User: The target is a type II toxin-antitoxin system HicB family antitoxin from Paenibacillus.

Target sequence: MDNKYMITIKKWSDDIDGTYFVAKVPELKGCMSDRDTIKEALVNVREAISGYLEVLIESGETIPRPRNDKEIVQLLGEYTKEEIAECYQAVDKLRSIIDQLNKM

Starting nanobody, numbered sequentially along the chain: QVQLQESGGGLVQAGGSLRLSCAASGTSISKDRMGWYRQAPGKQREWVAGISNKGNTKYADFVKGRFTISRDNAKNTVFLQMNSLKPEDTAVYYCNRLIGLSGEGYGPWGKGTQVTVSS

Structure prediction before any mutation:
């Protein structure tokens, strides 16, 4: 997937449903997703981006330009080491680099 | 892209019951948190009930035990069982995905299903 839109992730806690992660796309108003893990939230929001853009194209609306030339994932708030590692795993290129370093 | 179709509304006397269905197509909603919303004439759409992917539920205060939200992931469908209906429950009812168990829906809205409760 070749996404250039920024993704923000925020951790939420709920007394009933526990911890979950909300992914949003600042450049695409209303494009968001939530899931129980950061990896799942990233995967699902990338799919949401594709659907959002398809609707804009079909309606003839202007497609907002990405502000960056690559996907940037910004974690908002405080996260555990395990959650941060999960985010790295969801970025295939960065995950491969981490794996190589760990094997040295 | 998910497509949502609400059904099961109709005209019912006060004190009666209705079961609403929300059938999803285009993608699976089994990992989504889902909610029911309603919009009465001249009012803003308001959250009614939510159900998580884990099956946990939450209800708006006005429900007062009268409604039950449920899901059947094998049928890609969410339900709202509405009992002890009152005239103030008259509205178009919608389902949608939601963040958490309450609050705003996101993604495309369906056309809704009309519920009319006569006194």
């Amino acid at each position: 997937m070749d996404n250039k839109y920024m993704i923000t992730i925020k951790k939420w806690s709920d007394d009933i449903d526990g911890t979950y992660f909300v992914a949003k796309v600042p450049e695409l108003k209303g494009c968001m997703s939530d899931r129980d893990t950061i990896k799942e939230a990233l995967v699902n929001v990338r799919e949401a981006i594709s659907g959002y853009l398809e609707v804009l194209i079909e309606s003839g609306e202007t497609i907002p330009r990405p502000r960056n030339d690559k996907e940037i994932v910004q974690l908002l708030g405080e996260y555990t080491k395990e959650e941060i590692a999960e985010c790295y795993q969801a970025v295939d290129k960065l995950r491969s680099i981490i794996d190589q370093l760990n094997k040295m | 892209q998910v497509q949502l179709q609400e059904s099961g509304g109709g005209l019912v006397q006060a004190g009666g019951s209705l079961r609403l269905s929300c059938a999803a197509s285009g993608t699976s909603i089994s990992k989504d948190r889902m909610g029911w919303y309603r919009q009465a004439p001249g009012k803003q759409r308001e959250w009614v009930a939510g159900i998580s992917n884990k099956g946990n539920t939450k209800y708006a205060d006005f429900v007062k035990g009268r409604f039950t939200i449920s899901r059947d992931n094998a049928k890609n469908t969410v339900f709202l069982q509405m009992n002890s209906l009152k005239p103030e429950d008259t509205a178009v009812y919608y389902c949608n995905r939601l963040i958490g168990l309450s609050g705003e829906g996101y993604g495309p809205w369906g056309k809704g299903t009309q519920v009319t409760v006569s006194s």

All structures and outcomes here are computed rather than measured, judged at the predicted interface.

Assess whether editing the binder's Gly107 to Trp damages predicted binding.

Advisor: It doesn't; predicted binding improves. This CDR3 glycine has no steady contact, whereas Trp lies against the target's Gly30 and helical Tyr52 and Val55, with a backbone hydrogen bond to Gly30. The ring probably helps by covering that nonpolar patch. Binder Glu104 also gains a salt bridge to target Lys24, and binder Tyr106 a hydrogen bond to target Asp34's backbone. This variant becomes the parent for further edits.

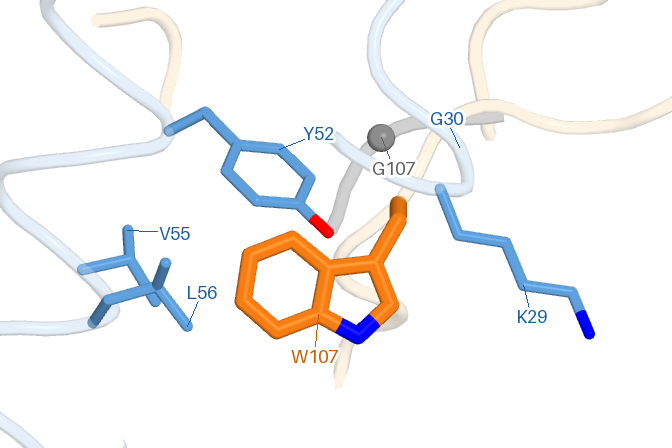
Gly107 to Trp, with the old residue gray, the new orange, and target residues including Gly30, Tyr52 and Val55 blue. The close-ups each come from a single predicted structure, whose polar contacts are dashed; the description keeps to bonds found in a majority of the models.

User: Is the Gly100 to Phe variant expected to bind worse?

Advisor: Yes, far worse in the prediction. In the parent, Gly100 in CDR3 hydrogen-bonds through its backbone to target Asp34. The variant cannot be placed reliably, so perhaps the loop as it stands cannot accommodate a ring. The parent stays.

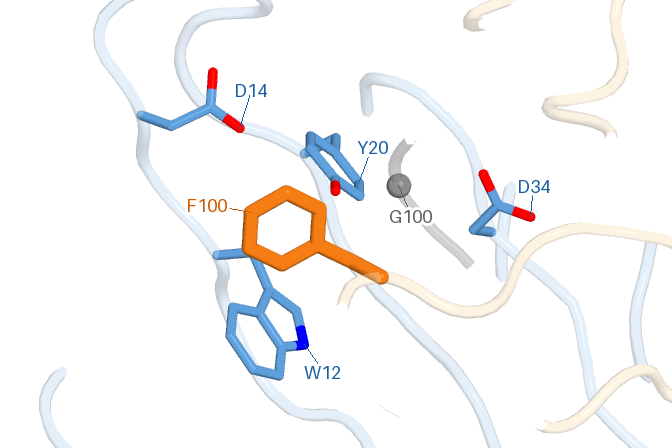
Gly100 to Phe, with target Trp12, Asp14, Tyr20 and Asp34.

User: Pick the word for predicted binding with Asp32 to Arg and Ile99 to Val: stronger or weaker?

Advisor: Much weaker, as modelled, and neither edit is kept. Binder Asp32 normally pairs with target Arg35, while Ile99 rests on the target's strand residues Val22, Met32 and Asp34. No dependable complex emerges. Charge repulsion, reduced packing or both could be responsible.

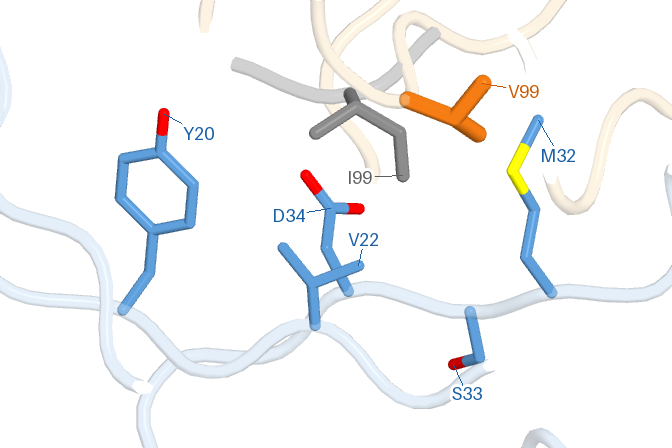
Ile99 to Val, overlaid on the parent's pose, with target Val22, Met32 and Asp34.

User: Assess whether Leu98 to Asn with Tyr106 to Ser damages predicted binding.

Advisor: It doesn't; computed binding improves, making this the new parent. Binder position 98 only grazes target Asp34 either way. Tyr106 gives up packing against target Met32 and Ser33 and hydrogen bonding to Asp34, while Ser merely brushes Gly30 and Met32. Elsewhere, binder Lys58 gains a salt bridge to target Asp14, Ile99 shifts from target Asp34 to Ser33, and Leu101 leaves target Ile16. The loop may settle better, though these contacts don't clearly explain the gain.

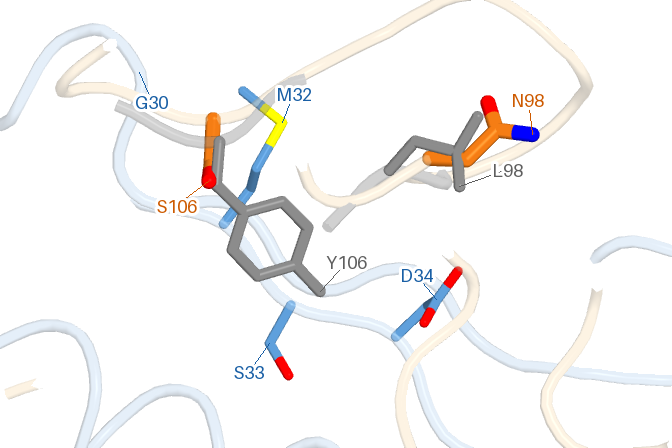
Tyr106 to Ser and Leu98 to Asn, with target Gly30, Met32, Ser33 and Asp34.

User: Is a variant with Lys31 to Glu, Asp32 to Glu and Lys54 to Tyr predicted to bind worse?

Advisor: Yes, predicted binding is far worse, so the parent stands. Its Lys31 and Asp32 engage target Arg35, and its Lys54 bonds to target Asp17's backbone. The variant's placement is uncertain. Losing lysines and adding an acid plausibly suits this acidic surface poorly.

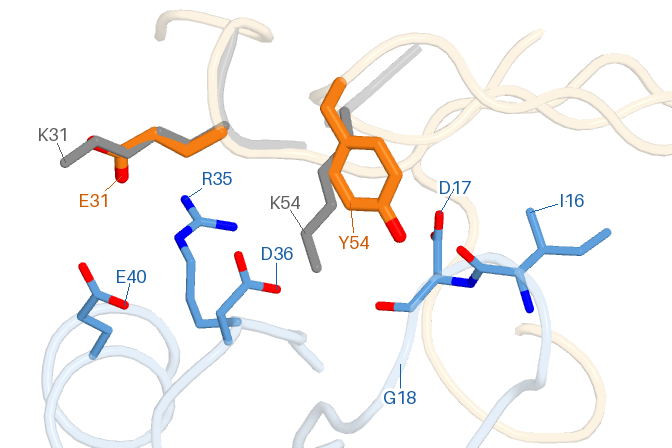
Lys54 to Tyr and Lys31 to Glu on the parent's pose, with target Asp17, Arg35 and Glu40.

User: Stronger or weaker in the prediction: Asn53 to Asp, Ile99 to Ser and Gly103 to Arg?

Advisor: Weaker, as computed, and the edits are dropped. Asn53's hydrogen bond to target Asp36 gives way to neighbouring negative charges. Ser99 loses isoleucine's packing against target Val22, Met32 and Ser33, and Arg103 finds no steady partner. Binder Lys54 switches from target Asp17 to a salt bridge with Asp36, apparently without compensating.

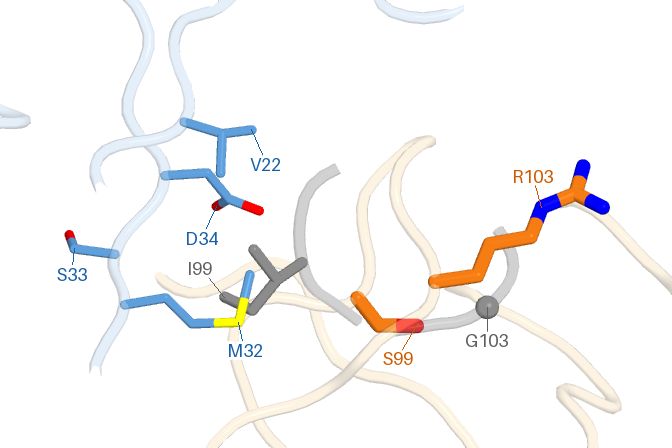
Ile99 to Ser and Gly103 to Arg, with target Val22, Met32, Ser33 and Asp34.

User: Assess whether Gly100 to Phe, Gly103 to Arg and Glu104 to Asp together damage predicted binding.

Advisor: They do; modelled binding suffers badly. The parent's Gly100 backbone bonds to target Tyr20 and Asp34, and its Glu104 reaches target Lys24 and Met32. A shorter acid might fall short, and Phe might disturb the loop, but there is no trustworthy structure to check. The parent is unchanged.

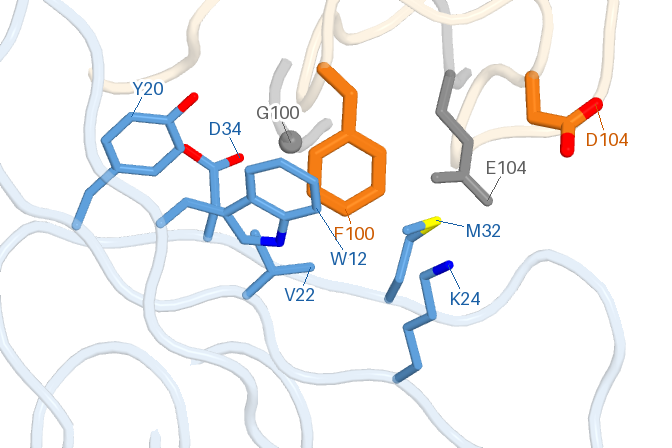
Gly100 to Phe and Glu104 to Asp, with target Tyr20, Lys24, Met32 and Asp34.

User: Is the variant with Lys58 to Asn, Asn98 to Ser and Trp107 to Ile expected to bind worse?

Advisor: Yes, far worse by prediction, and it is set aside. Asn58 touches target Ile16 but lacks lysine's salt bridge to Asp14. Ile107 retains target Gly30 and Tyr52 but misses Val55 and Leu56, while binder position 98 remains marginal. Either the lost charge or the smaller hydrophobic surface could matter.

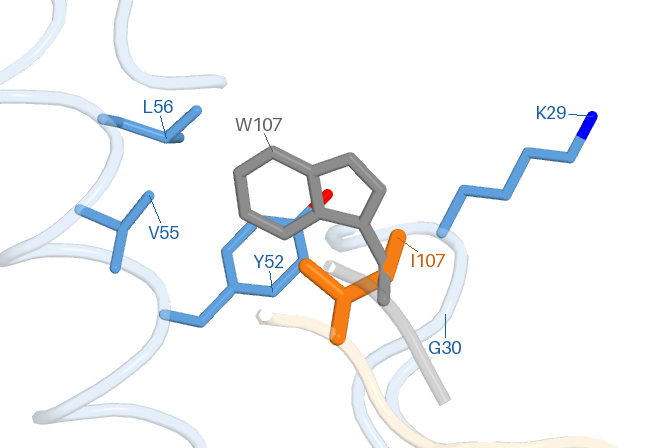
Trp107 to Ile, with target Gly30, Tyr52, Val55 and Leu56.

User: Which word fits predicted binding with Lys31 to Asp, Ile99 to Tyr and Glu104 to Met: stronger or weaker?

Advisor: Weaker, by a large computed margin, so the parent remains. With no reliable arrangement to inspect, the reasons are inferences. Tyr99 may crowd target Val22 and Met32, Met104 cannot keep the salt bridge to target Lys24, and Asp31 lacks the long chain that lies against target Arg35.

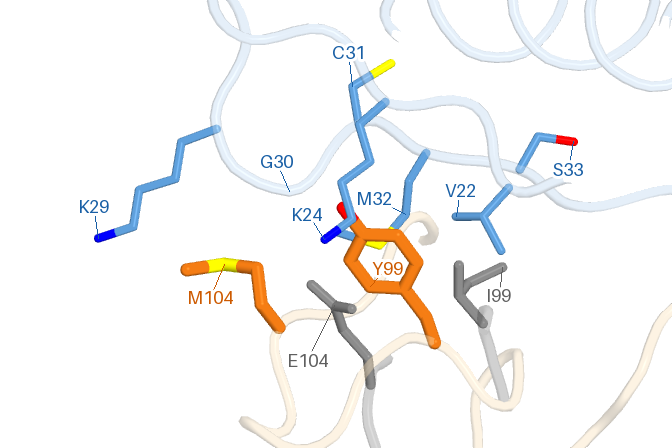
Ile99 to Tyr and Glu104 to Met on the parent's pose, with target Val22, Lys24 and Met32.

User: Assess whether Ser52 to Ala, Lys54 to His and Asn56 to Phe damage predicted binding.

Advisor: They do; predicted binding suffers greatly, and none is kept. In the parent, these CDR2 residues all hydrogen-bond to target Asp17, and Asn56 also holds target Ile16. The variant has no convincing placement, possibly because Ala and Phe remove polar groups that grip this target loop.

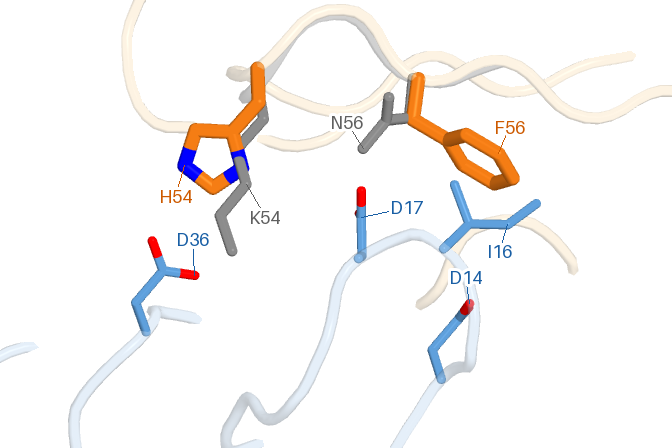
Lys54 to His and Asn56 to Phe on the parent's pose, with target Ile16 and Asp17.

User: Is the Ser52 to Ala, Asn53 to Tyr and Gly100 to Thr variant predicted to bind worse?

Advisor: Yes, much worse as modelled. Tyr53 preserves the bond to target Asp36, but Ala52, Lys54 and Asn56 all lose theirs to target Asp17. Thr100 meets target Trp12 in place of backbone bonds to Tyr20 and Asp34. These losses seem to outweigh new contacts from binder Ile99 and Ser106. The parent stays.

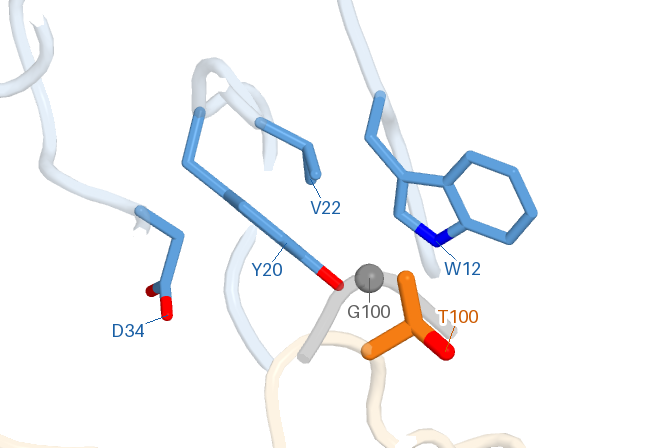
Gly100 to Thr, with target Trp12, Tyr20, Val22 and Asp34.

User: Pick the word for the Arg33 to Phe variant's predicted binding: stronger or weaker?

Advisor: Far weaker, the prediction says, so Arg stays. From CDR1 it forms salt bridges with target Asp17, Asp34 and Asp36 and leans on Tyr20. The variant yields no credible complex, probably because a neutral ring leaves that acidic cluster without its countercharge.

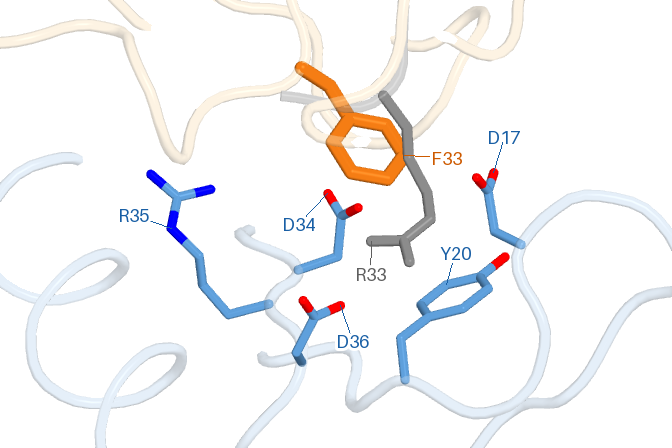
Arg33 to Phe, with target Asp17, Tyr20, Asp34 and Asp36.

User: Assess whether Asn53 to Asp with Leu101 to Ser damages predicted binding.

Advisor: It does; computed binding falls sharply, and the parent is retained. Its Asn53 bonds to target Asp36, and its Leu101 sits against target Trp12. The new contacts are unresolved. Repulsion between binder Asp53 and target Asp36 is plausible, but the edits' effects cannot be separated.

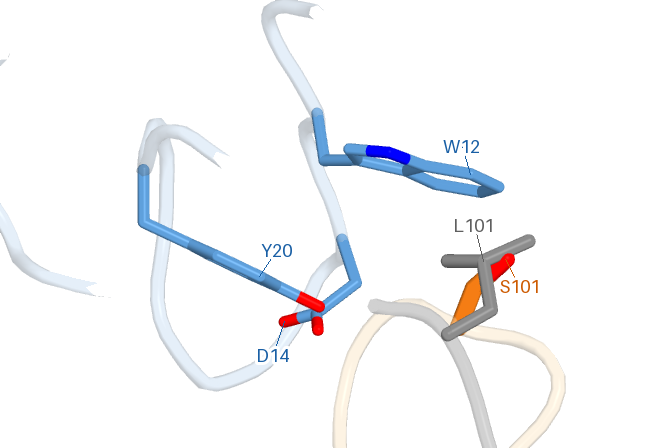
Leu101 to Ser, with target Trp12, Asp14 and Tyr20.

User: Is a variant with Gly100 to Phe, Leu101 to Ser and Gly103 to Arg expected to bind worse?

Advisor: No, it is predicted to bind better and becomes the parent. Phe100 trades glycine's backbone bonds for packing against target Asp14, Ile16 and Asp17. Ser101 keeps contact with target Trp12 and adds hydrogen bonds to Asp14 and Tyr20, while Arg103 has no steady partner. Binder Ser102, Lys58 and Lys31 gain contacts with target Trp12, Ile16 and Arg35, respectively.

Each edit also appears in a losing variant. Perhaps Phe fits only when a small polar neighbour takes over the bond to target Tyr20, although no variant isolates that effect.

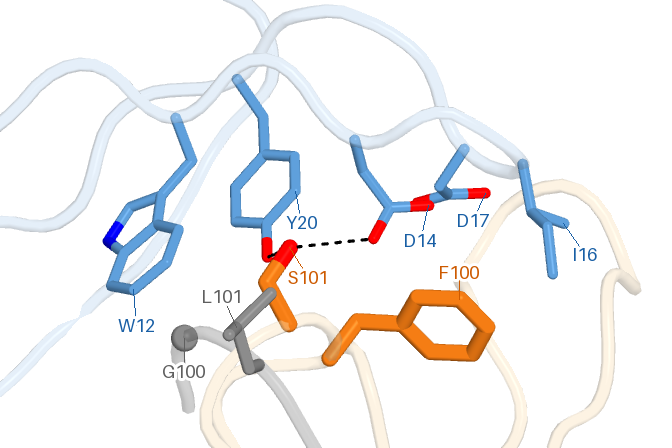
Gly100 to Phe and Leu101 to Ser, with the old binder laid onto the new pose beside target Trp12, Asp14, Ile16 and Tyr20.

User: Stronger or weaker in the prediction: Ser52 to His?

Advisor: Much weaker, as computed, so Ser is kept. Its hydrogen bond to target Asp17 becomes a glancing touch. Binder Arg33 also loses its salt bridge to that aspartate, and binder Lys31 leaves target Arg35, though CDR3 gains contacts with target Asp34. The larger ring seems to unsettle the surrounding network.

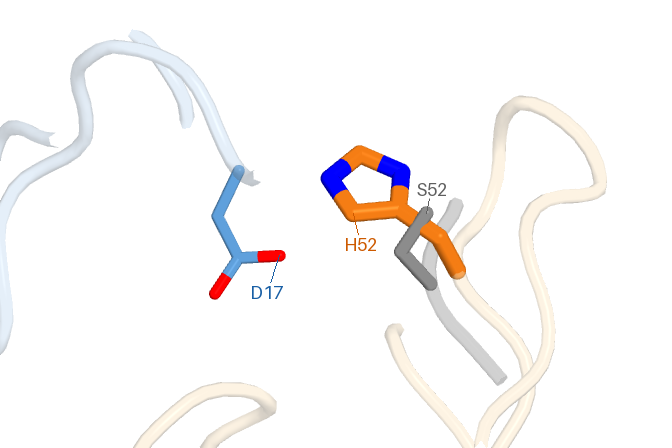
Ser52 to His, with target Asp17.

User: Assess whether Ser106 to Ala damages predicted binding.

Advisor: It doesn't; predicted binding is about the same. Both side chains rest against target Met32, suggesting that the hydroxyl adds little. The parent keeps Ser.

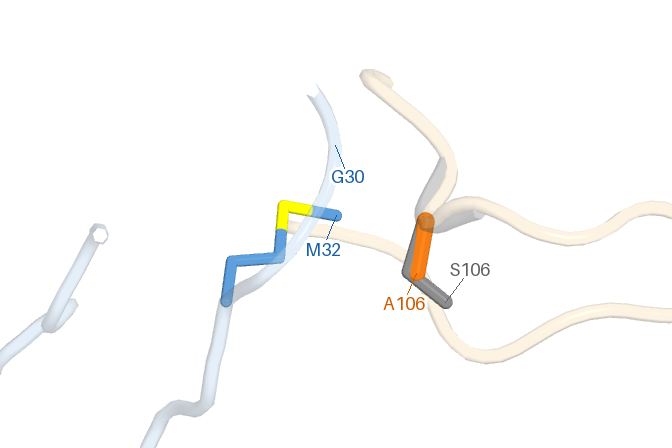
Ser106 to Ala, with target Gly30 and Met32.

User: Is the Ile99 to Gly and Ser106 to Asp variant predicted to bind worse?

Advisor: Yes, far worse as modelled, and it is discarded. It cannot be positioned with confidence. Gly removes the side chain covering target Val22 and Met32, and Asp brings charge to a position touching that same methionine. Either could be costly.

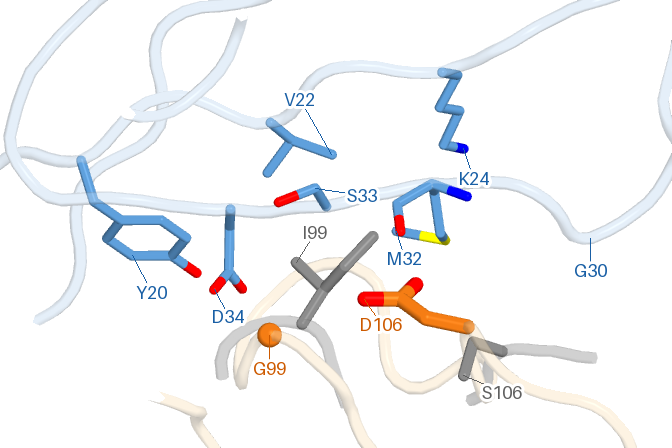
Ile99 to Gly and Ser106 to Asp, with target Val22, Gly30 and Met32.

User: Pick the word for predicted binding with Ser101 to Ala: stronger or weaker?

Advisor: Weaker in the prediction, so Ser stays. Ala retains the contact with target Trp12 and the backbone bond to Tyr20, but loses the side-chain bonds to Asp14 and Tyr20. Binder Phe100 also slips off target Asp14 and Ile16, suggesting that the hydroxyl helps seat the neighbouring ring.

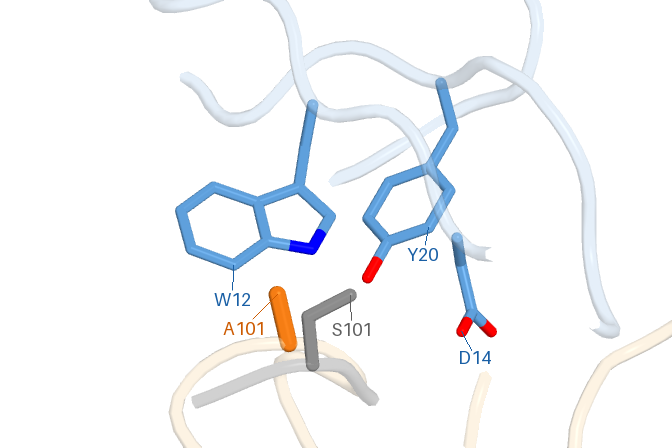
Ser101 to Ala, with target Trp12, Asp14 and Tyr20.

User: Assess whether Ser106 to Asp alone damages predicted binding.

Advisor: It does; computed binding suffers severely, and the parent stands. Ser lies against target Met32, whereas the variant has no reliable placement. Since Tyr, Ser and Ala are all accommodated here, negative charge is a likelier problem than size. This edit could also account for the loss seen alongside Ile99 to Gly.

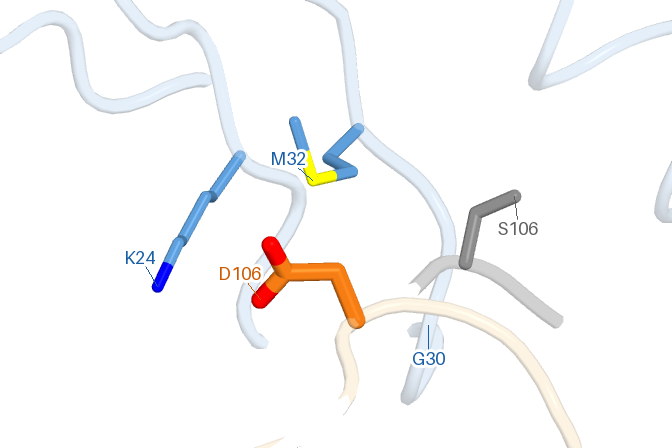
Ser106 to Asp, with target Lys24, Gly30 and Met32.

User: Which design is best overall, and what does this target want?

Advisor: The best design carries Leu98 to Asn, Gly100 to Phe, Leu101 to Ser, Gly103 to Arg, Tyr106 to Ser and Gly107 to Trp. It is predicted to bind far better than the start, with a confidently modelled interface.

Its sequence: QVQLQESGGGLVQAGGSLRLSCAASGTSISKDRMGWYRQAPGKQREWVAGISNKGNTKYADFVKGRFTISRDNAKNTVFLQMNSLKPEDTAVYYCNRNIFSSREGSWPWGKGTQVTVSS

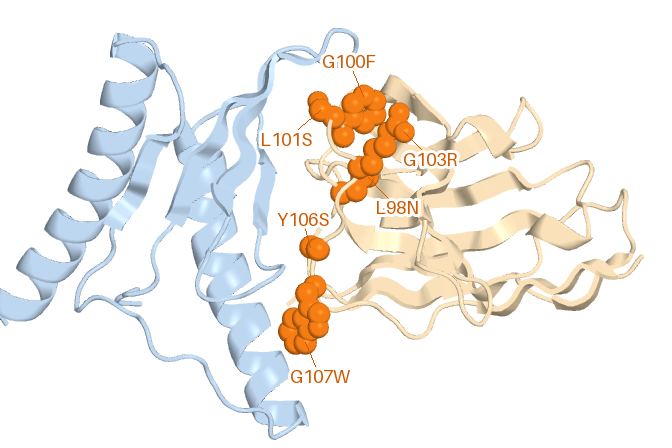
The final complex, with the target pale blue, the binder pale orange and side chains that differ from the start as orange spheres.

The predictions favor positive charge and compact hydrogen-bonding groups facing the target's acids. On the binder, that means Arg33 at the aspartate cluster, Ser52 and Asn56 at target Asp17, Asn53 at target Asp36, and Lys58 at target Asp14. Binder Asp32 and Glu104 have positive partners in target Arg35 and Lys24.

In CDR3, they favor a large aromatic at 107 against the target's helix, Phe100 together with a small hydroxyl at 101, and an uncharged residue such as Ser or Ala at 106. Ile99 appears to suit target Val22 and Met32, though it is never edited alone.

They disfavor losing the binder's charge at 33, adding bulk at 52, enlarging 100 while Leu101 remains, and placing an acid at 106 or, less certainly, at 53.